# Shaping a minibinder for a DUF3343 protein

The surface this binder covers is mostly strand, with nonpolar side chains across it, arginines close by, and loops and a helix at its margins. It belongs to a DUF3343 domain-containing protein from Dehalobacterium formicoaceticum, which the 66-residue minibinder meets with two helices.

Target: MTLENSYCVVIACGNTHVAMKVQKILNERGFNVFMMPTLRKIAAGCGLSIRFSSDELSNIQKSVYEMSIEPSLHQFYKVETNMGKYKVSQIG

Starting binder: DEEDEELAPLASEEELDALIIRYIMLQSYLNNNSDASADTKAEVKKLIKKIEKFFKAYIKRILAAQ

Computed backbone of the complex, before any changes:
């Protein structure tokens, strides 16, 4: 039931303005999000990502959609760690 | 370099990736092992805070370049 617990979701942001806006609004809405550097496999534009628990993915996606930011400037990735390796896959 | 004082300069992008993954794994450990000993959890939290301090300095430099 918790075998995939090294799984989180990040929002790869296209520029620093988007990263700051998304983090601020998500914090104001009570989500637990953390800004961190972007993994190189994600190939994001500004090098800033926002990490959060997969449990909040649906609500966070809706909140980000409501911000009316260009879709190409925020892309969602799943980050899985397994057997000392990691995978990233785009999910939105 | 002295602005990165207690943190060694990043030698490569691979080292940054490894630090990010370690951070994610440490957070996952705490989420999944709430019943671990207080000493173990304190050590994990200490490592997490050290990594977060480094990330804050790193991000501050990115934002200042804007």
């Amino acid at each position: 039931m918790t075998l995939e617990n090294s799984y989180c979701v990040v929002i790869a942001c296209g520029n620093t303005h988007v990263a700051m806006k998304v983090q601020k609004i998500l914090n104001e809405r009570g989500f637990n999000v953390f800004m961190m550097p972007t993994l190189r496999k994600i190939a994001a534009g500004c090098g800033l990502s926002i990490r959060f628990s997969s449990d909040e993915l649906s609500n966070i996606q809706k909140s980000v959609y409501e911000m009316s930011i260009e879709p190409s400037l925020h892309q969602f990735y799943k980050v899985e760690t397994n057997m000392g390796k990691y995978k990233v896959s785009q999910i939105g | 370099d002295e602005e990165d004082e207690e943190l060694a300069p990043l030698a490569s992008e691979e080292e940054l990736d490894a630090l990010i993954i370690r951070y994610i794994m440490l957070q996952s450990y705490l989420n999944n092992n709430s019943d671990a000993s207080a000493d173990t959890k304190a050590e994990v939290k200490k490592l997490i805070k050290k990594i977060e301090k480094f990330f804050k300095a790193y991000i501050k430099r990115i934002l200042a370049a804007q």

Every structure and every shift in binding here is a computed prediction, and none has been checked by measurement. Each step makes replacements in the baseline, the best binder so far, and they are kept only if the design improves.

## Asparagine 32 to threonine, tyrosine 58 to histidine, isoleucine 62 to valine

Binder Asn32 grazes target Asn5, while binder Tyr58 and Ile62 rest on target Pro37 and Leu48. After these replacements, how well does the design bind?

Probably about as well as before. His58 and Val62 keep the same partners, which suggests that smaller side chains suffice there. Thr32 has no lasting contact.

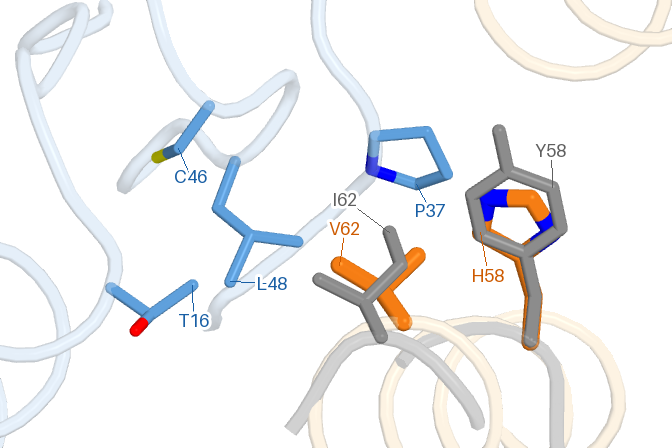
Isoleucine 62 to valine and tyrosine 58 to histidine, with old side chains gray, new ones orange, and target residues including Pro37 and Leu48 blue. The close-ups each come from a single predicted structure, whose polar contacts are dashed; only those that persist from model to model count as bonds in the text.

## Glutamate 52 to leucine, tyrosine 58 to arginine, isoleucine 59 to leucine

Binder Glu52 skims target Phe34, Tyr58 meets target Pro37, and Ile59 covers target Met35, Met36 and Leu48. Does this step raise binding?

It doesn't; predicted binding is flat. Leu52 finds no stable partner, Arg58 stays on the proline, and Leu59 adds it to its contacts. Binder Ile62 also reaches target Gly47, to no evident benefit.

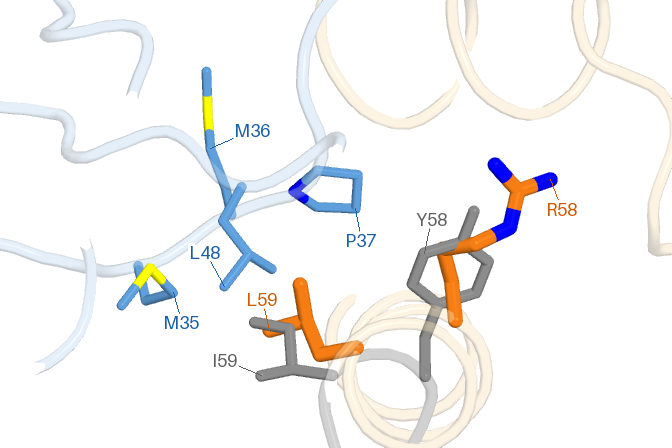
Isoleucine 59 to leucine and tyrosine 58 to arginine, beside target Met35, Met36, Pro37 and Leu48.

## Serine 28 to valine, phenylalanine 55 to tyrosine, leucine 63 to methionine

Binder Ser28 brushes target Asn5 and Ser6, Phe55 lies on target Met36 and Pro37, and Leu63 meets target Thr16 and Met20. Does this variant lose affinity?

Yes, the prediction is a loss. Val28 contacts target Ser6, Tyr55 adds target Phe34, and Met63 trades target Thr16 for Met35. A hydroxyl may suit the nonpolar patch poorly, but the contacts offer no clear explanation.

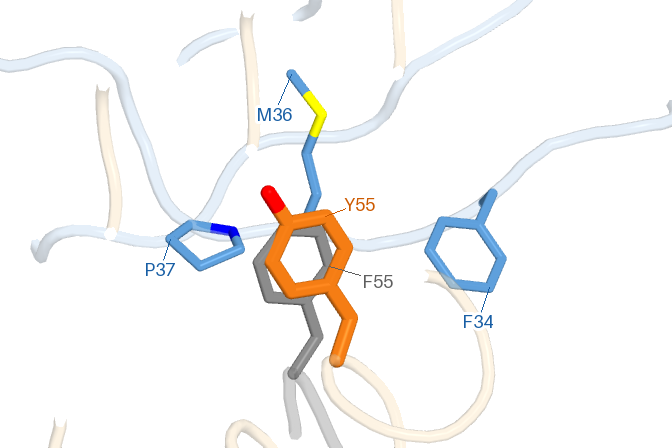
Phenylalanine 55 to tyrosine, beside target Phe34, Met36 and Pro37.

## Methionine 25 to histidine, phenylalanine 55 to tryptophan, leucine 63 to glutamine

Binder Met25 touches target Thr81, Phe55 covers target Met36 and Pro37, and Leu63 leans on the target's helix. Is it correct to say this variant outperforms the baseline?

No; it is predicted to underperform. His25 hydrogen-bonds to Thr81 and Trp55 keeps its partners, but Gln63 hardly reaches the target, and binder Tyr23 leaves Met36. Lost nonpolar packing may outweigh the new bond.

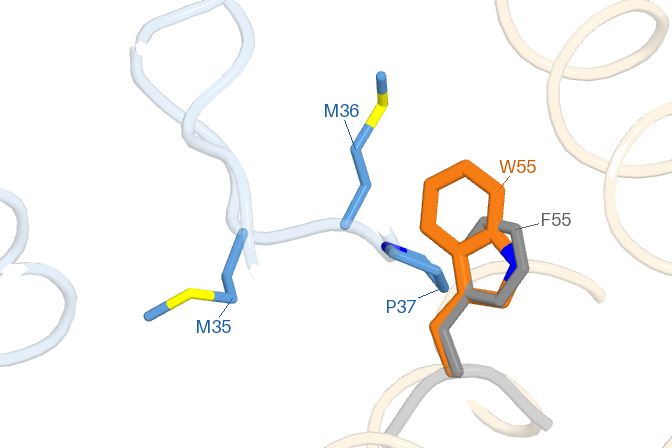
Phenylalanine 55 to tryptophan, beside target Met35, Met36 and Pro37.

## Glutamate 13 to valine, phenylalanine 55 to glutamine, isoleucine 62 to threonine

Binder Glu13 forms a salt bridge with target Arg40, while Phe55 and Ile62 together cover target Met36, Pro37 and Leu48. What would you expect these replacements to do to binding?

Probably weaken it. Val13 touches Arg40 but cannot pair with its charge, and Gln55 loses Met36, though Thr62 keeps Leu48. Binder Tyr23 and Gln27 also shed contacts. Either the lost charge or the thinner packing could be responsible.

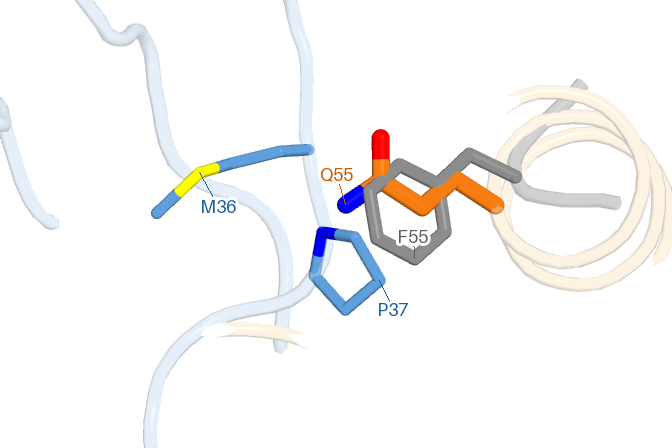
Phenylalanine 55 to glutamine, beside target Met36 and Pro37.

## Isoleucine 20 to valine, isoleucine 24 to methionine, isoleucine 62 to methionine

Binder Ile20 sits against target Met36, Pro37 and Leu39, Ile24 against target Cys8 and Val79, and Ile62 against target Leu48. How does this step alter recognition?

Computed recognition is unchanged. All three keep their partners, although binder Leu16 slips off Pro37. These sites seem to accept modest changes in nonpolar shape.

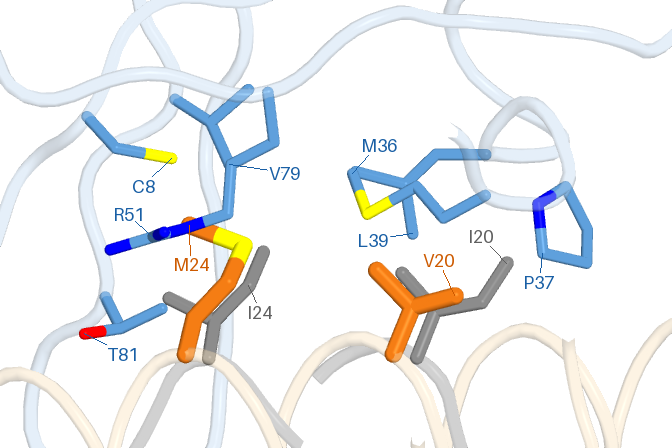
Isoleucine 24 to methionine and isoleucine 20 to valine, near target Cys8, Met36, Pro37, Leu39 and Val79.

## Isoleucine 21 to valine

Binder Ile21 nestles against target Leu39, Thr81 and Tyr86. With one carbon removed, how well does the design bind?

Probably much as before. Val21 gives up Leu39 and picks up target Gly84, apparently an even exchange.

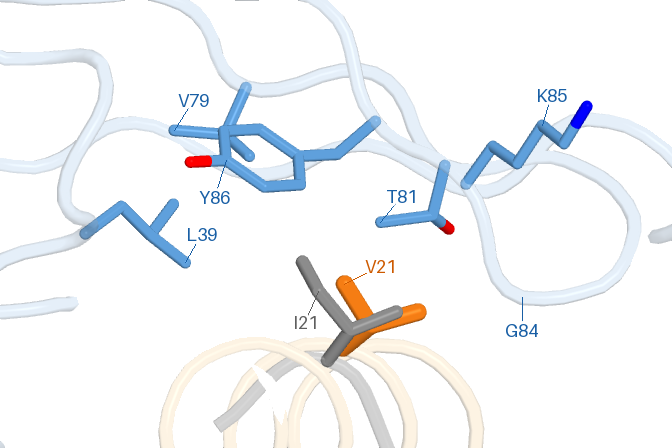
Isoleucine 21 to valine, near target Leu39, Thr81, Gly84 and Tyr86.

## Leucine 16 to methionine, serine 28 to threonine, phenylalanine 55 to methionine

Binder Leu16 and Phe55 share target Pro37, Phe55 also covers target Met36, and Ser28 skims target Asn5 and Ser6. Do these replacements raise binding?

They don't; modelled binding stays level. Both methionines keep the old partners and Thr28 settles on Ser6, though binder Tyr23 leaves Met36. A flexible nonpolar chain can apparently stand in for the ring at position 55.

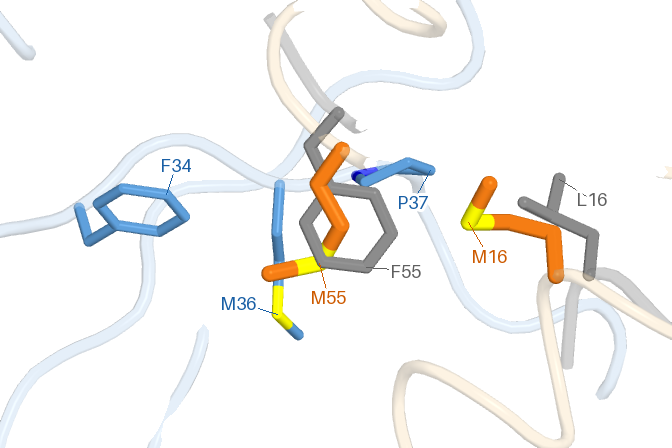
Phenylalanine 55 to methionine and leucine 16 to methionine, beside target Phe34, Met36 and Pro37.

## Aspartate 17 to glutamate

Binder Asp17 lies against target Leu39 and Arg40, hydrogen-bonding to the Arg40 backbone and target Tyr86. Does the longer acid cost affinity?

No, predicted affinity is preserved. Glu17 retains those bonds, which likely explains the tolerance. It also leans on Tyr86, while binder Ile21 loses Leu39.

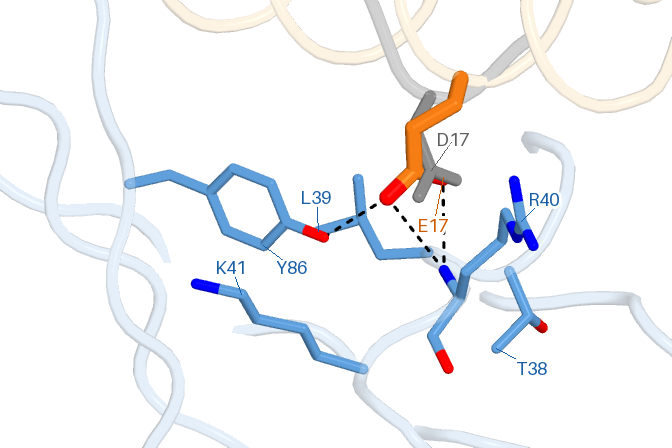
Aspartate 17 to glutamate, near target Leu39, Arg40 and Tyr86.

## Glutamine 27 to phenylalanine

Binder Gln27 rests against target Arg51. Is it fair to say this variant outperforms the baseline?

It is; the variant is predicted to bind better and becomes the baseline. Phe27 keeps Arg51 and extends to target Cys8, Phe52 and Ser53, and binder Ser28 gains a hydrogen bond to the backbone of target Tyr7. The gain belongs to this lone replacement, probably because a broad ring covers the strands more fully than an amide.

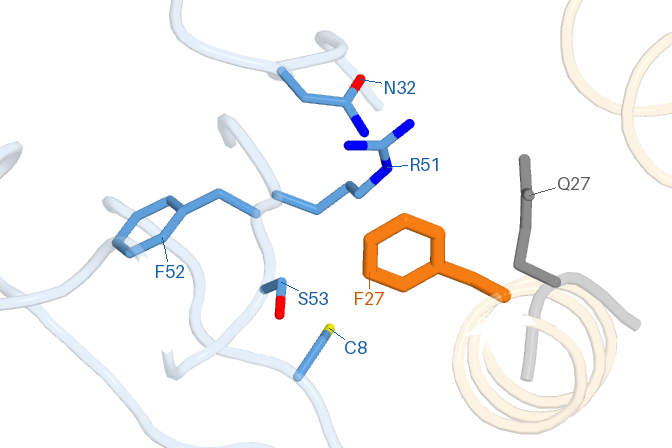
Glutamine 27 to phenylalanine, near target Cys8, Arg51, Phe52 and Ser53.

## Methionine 25 to leucine, glutamate 52 to tryptophan, phenylalanine 55 to tyrosine

In this baseline, binder Glu52 touches target Phe34 and forms a salt bridge with target Arg51. Binder Met25 meets target Thr81, and Phe55 spans target Phe34, Met36 and Pro37. What, if anything, should this step do to binding?

Probably weaken it greatly. The variant cannot be placed reliably on the target, so its contacts are unknown. Removing the acid and crowding the patch are plausible causes, but remain guesses.

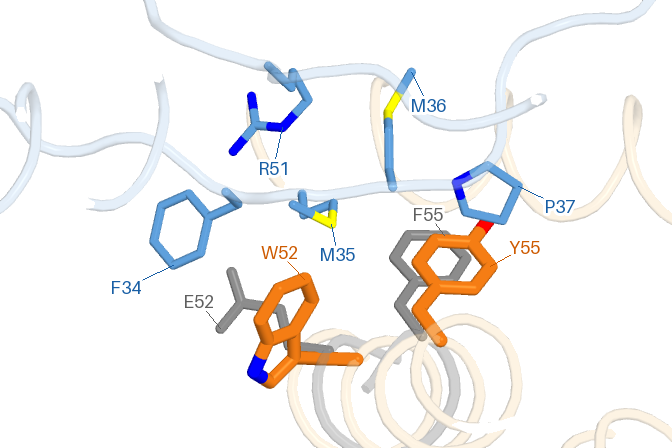
Phenylalanine 55 to tyrosine and glutamate 52 to tryptophan, with target Phe34, Met36, Pro37 and Arg51.

## Serine 28 to arginine, glutamate 52 to tryptophan, glutamine 66 to glutamate

Binder Ser28 contacts target Ser6 and the Tyr7 backbone, Glu52 engages target Phe34 and Arg51, and Gln66 touches target Thr16. How does recognition respond?

Modelled recognition worsens sharply. Arg28 hydrogen-bonds to target Thr81 instead, Trp52 only grazes target Met35, and Glu66 keeps Thr16. Binder Tyr23 loses its hydrogen bond to Arg51, and Phe27 leaves target Cys8 and Phe52, suggesting disruption well beyond the missing salt bridge.

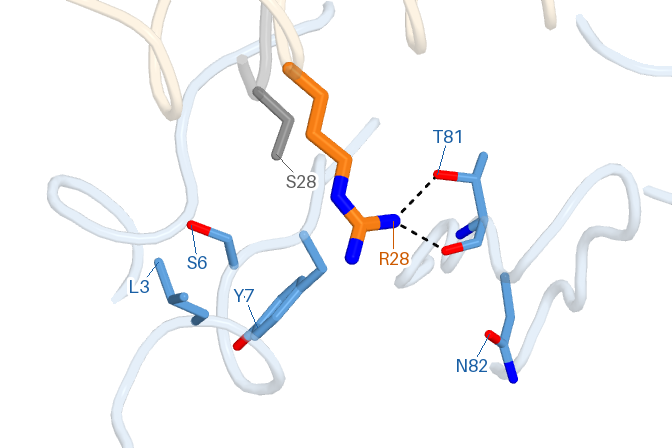
Serine 28 to arginine, near target Ser6, Tyr7 and Thr81.

## Isoleucine 62 to methionine

Binder Ile62 now only skims target Cys46 and Leu48. With methionine here, how well does the design bind?

Probably about as well as before. Met62 makes firmer contact with Leu48, so this edge position seems to contribute little.

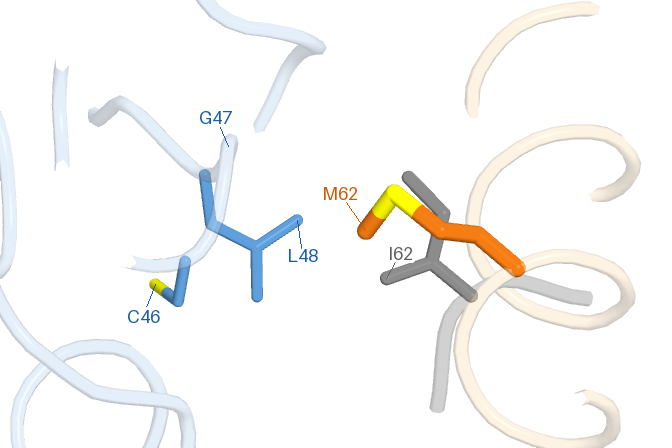
Isoleucine 62 to methionine, beside target Cys46, Gly47 and Leu48.

## Aspartate 17 to methionine, tyrosine 29 to phenylalanine, glutamate 52 to methionine

Binder Asp17 and Glu52 form salt bridges with target Arg40 and Arg51 respectively, while binder Tyr29 has no regular target partner. Does this step raise binding?

It doesn't; it lowers predicted binding. Met17 still touches target Leu39 and Arg40 but makes no polar bonds, Met52 scarcely reaches target Phe34, and Phe29 stays unengaged. Losing the charge pairs is a likely cause, though packing also shifts along the first helix.

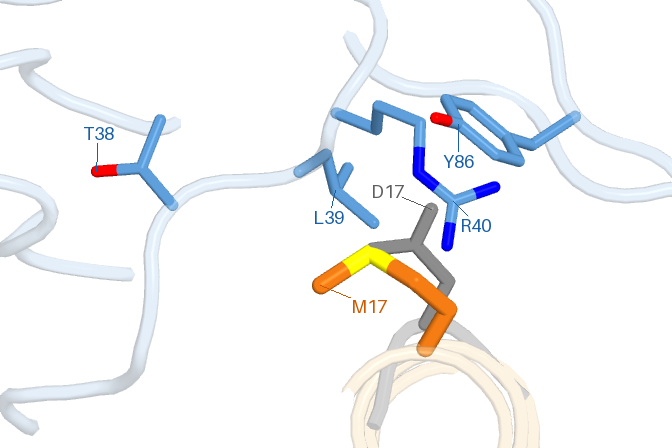
Aspartate 17 to methionine, near target Leu39, Arg40 and Tyr86.

## Glutamate 14 to aspartate, isoleucine 20 to alanine, phenylalanine 27 to serine

Binder Glu14 brushes target Arg40, Ile20 covers target Met36, Pro37 and Leu39, and Phe27 lies across the strands around target Arg51. Does this variant lose affinity?

Yes, the computed loss is large. Ala20 and Ser27 hardly reach their former partners. Asp14 gains a salt bridge to Arg40, which apparently cannot make up for so much missing side-chain volume.

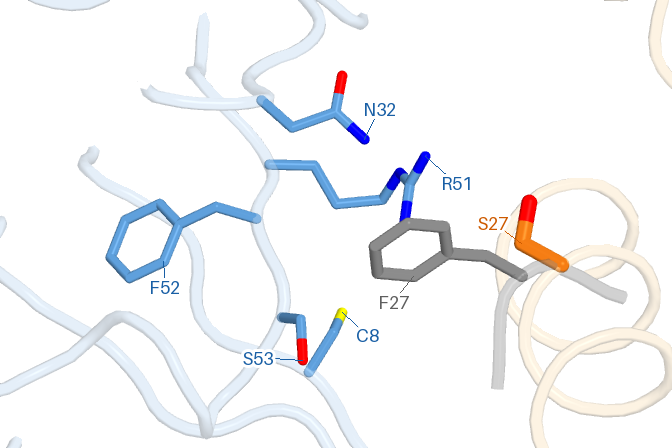
Phenylalanine 27 to serine, near target Cys8, Arg51, Phe52 and Ser53.

## Aspartate 17 to glutamate, isoleucine 20 to glutamate, isoleucine 21 to valine

All three binder residues touch target Leu39. Asp17 also pairs with target Arg40, Ile20 covers target Met36 and Pro37, and Ile21 meets target Thr81 and Tyr86. Can we say this variant outperforms the baseline?

We can; it is predicted to bind better, and all three replacements enter the baseline. Glu17 pairs with Arg40 and hydrogen-bonds to Tyr86. Glu20 keeps the isoleucine's partners, presumably through its carbon stem, and Val21 trades Leu39 for target Gly84.

Binder Ile24 spreads onto Met36, Leu39 and Thr81, while binder Met25 and Ser28 lose contacts, so the helix may sit more favorably. The replacements at 17 and 21 were each neutral on the starting design, which points to Glu20 or the combination, but nothing isolates it.

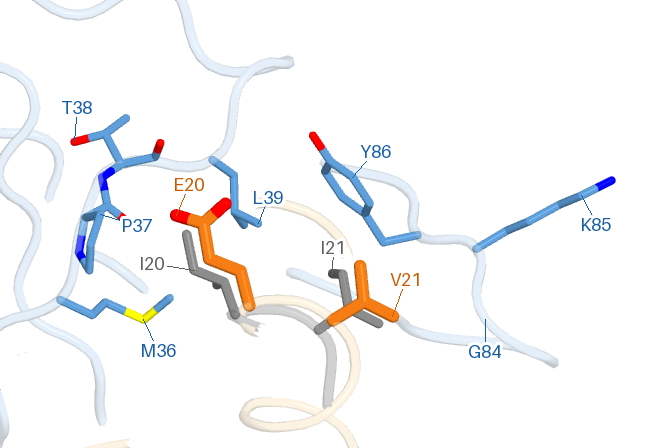
Isoleucine 20 to glutamate and isoleucine 21 to valine, near target Met36, Pro37, Leu39, Gly84 and Tyr86.

## Isoleucine 24 to leucine

Binder Ile24 now contacts target Cys8, Met36, Leu39, Val79 and Thr81. What would you expect its isomer to do to binding?

Probably nothing. Leu24 exchanges Leu39 and Thr81 for target Arg51, and binder Glu17 settles against target Arg40. As with methionine earlier, nonpolar bulk seems to matter more here than branching.

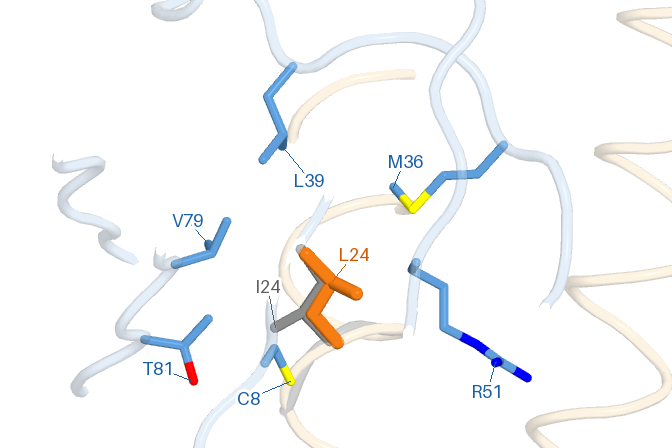
Isoleucine 24 to leucine, near target Cys8, Met36, Leu39, Arg51, Val79 and Thr81.

## Glutamate 13 to phenylalanine, glutamate 52 to glutamine, phenylalanine 55 to isoleucine

Binder Glu13 and Glu52 pair with target Arg40 and Arg51, and Phe55 covers target Met36 and Pro37. How do these replacements alter recognition?

Predicted recognition becomes far worse. Phe13 finds no lasting partner, Gln52 keeps target Phe34 without the salt bridge, and Ile55 trades Pro37 for Phe34. Binder Tyr23 loses its bond to Arg51, and Phe27 loses part of its footing. The missing charges probably matter, though their share cannot be separated from that of Ile55.

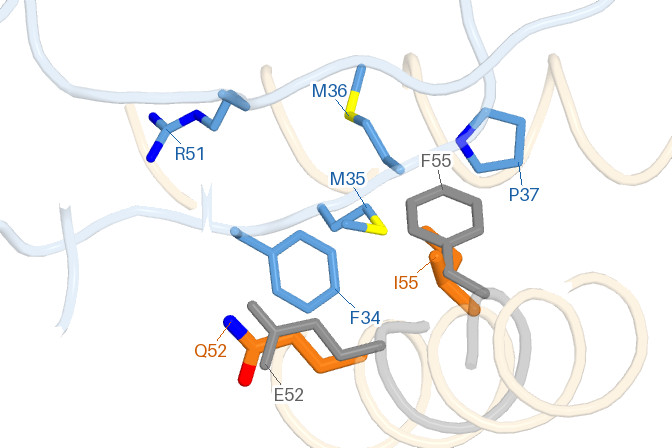
Phenylalanine 55 to isoleucine and glutamate 52 to glutamine, near target Phe34, Met36, Pro37 and Arg51.

## What this target wants from a binder

The best design carries glutamine 27 to phenylalanine, aspartate 17 to glutamate, isoleucine 20 to glutamate and isoleucine 21 to valine. It is predicted to bind far better than the start, with a confidently modelled interface.

Final binder: DEEDEELAPLASEEELEALEVRYIMLFSYLNNNSDASADTKAEVKKLIKKIEKFFKAYIKRILAAQ

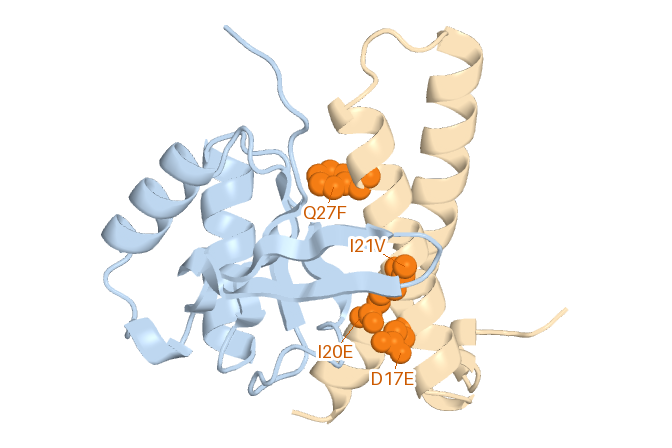
The final complex, with the target pale blue, the binder pale orange, and side chains that differ from the start as orange spheres.

The predictions favor broad coverage of the target's strands. The clearest case is phenylalanine at binder position 27, over target Cys8, Arg51, Phe52 and Ser53. Position 24 suits a sizeable nonpolar chain, and position 55 suits phenylalanine or methionine. Position 20 appears to need enough length to reach target Met36, Pro37 and Leu39, with glutamate favored in the company of binder Glu17 and Val21.

They also favor acids facing the target's arginines: binder positions 13 and 17 for Arg40, and 52 for Arg51. Leucine at 52 is tolerated in the starting design, which lacks that salt bridge, but once it forms, every variant removing it fares worse. Binder positions 58 and 62 are more permissive.

Every predicted loss comes from grouped replacements, so the cautions are inferences: avoid removing paired acids, shrinking positions 20 and 27 to very small side chains, or putting a larger or more polar residue at 55.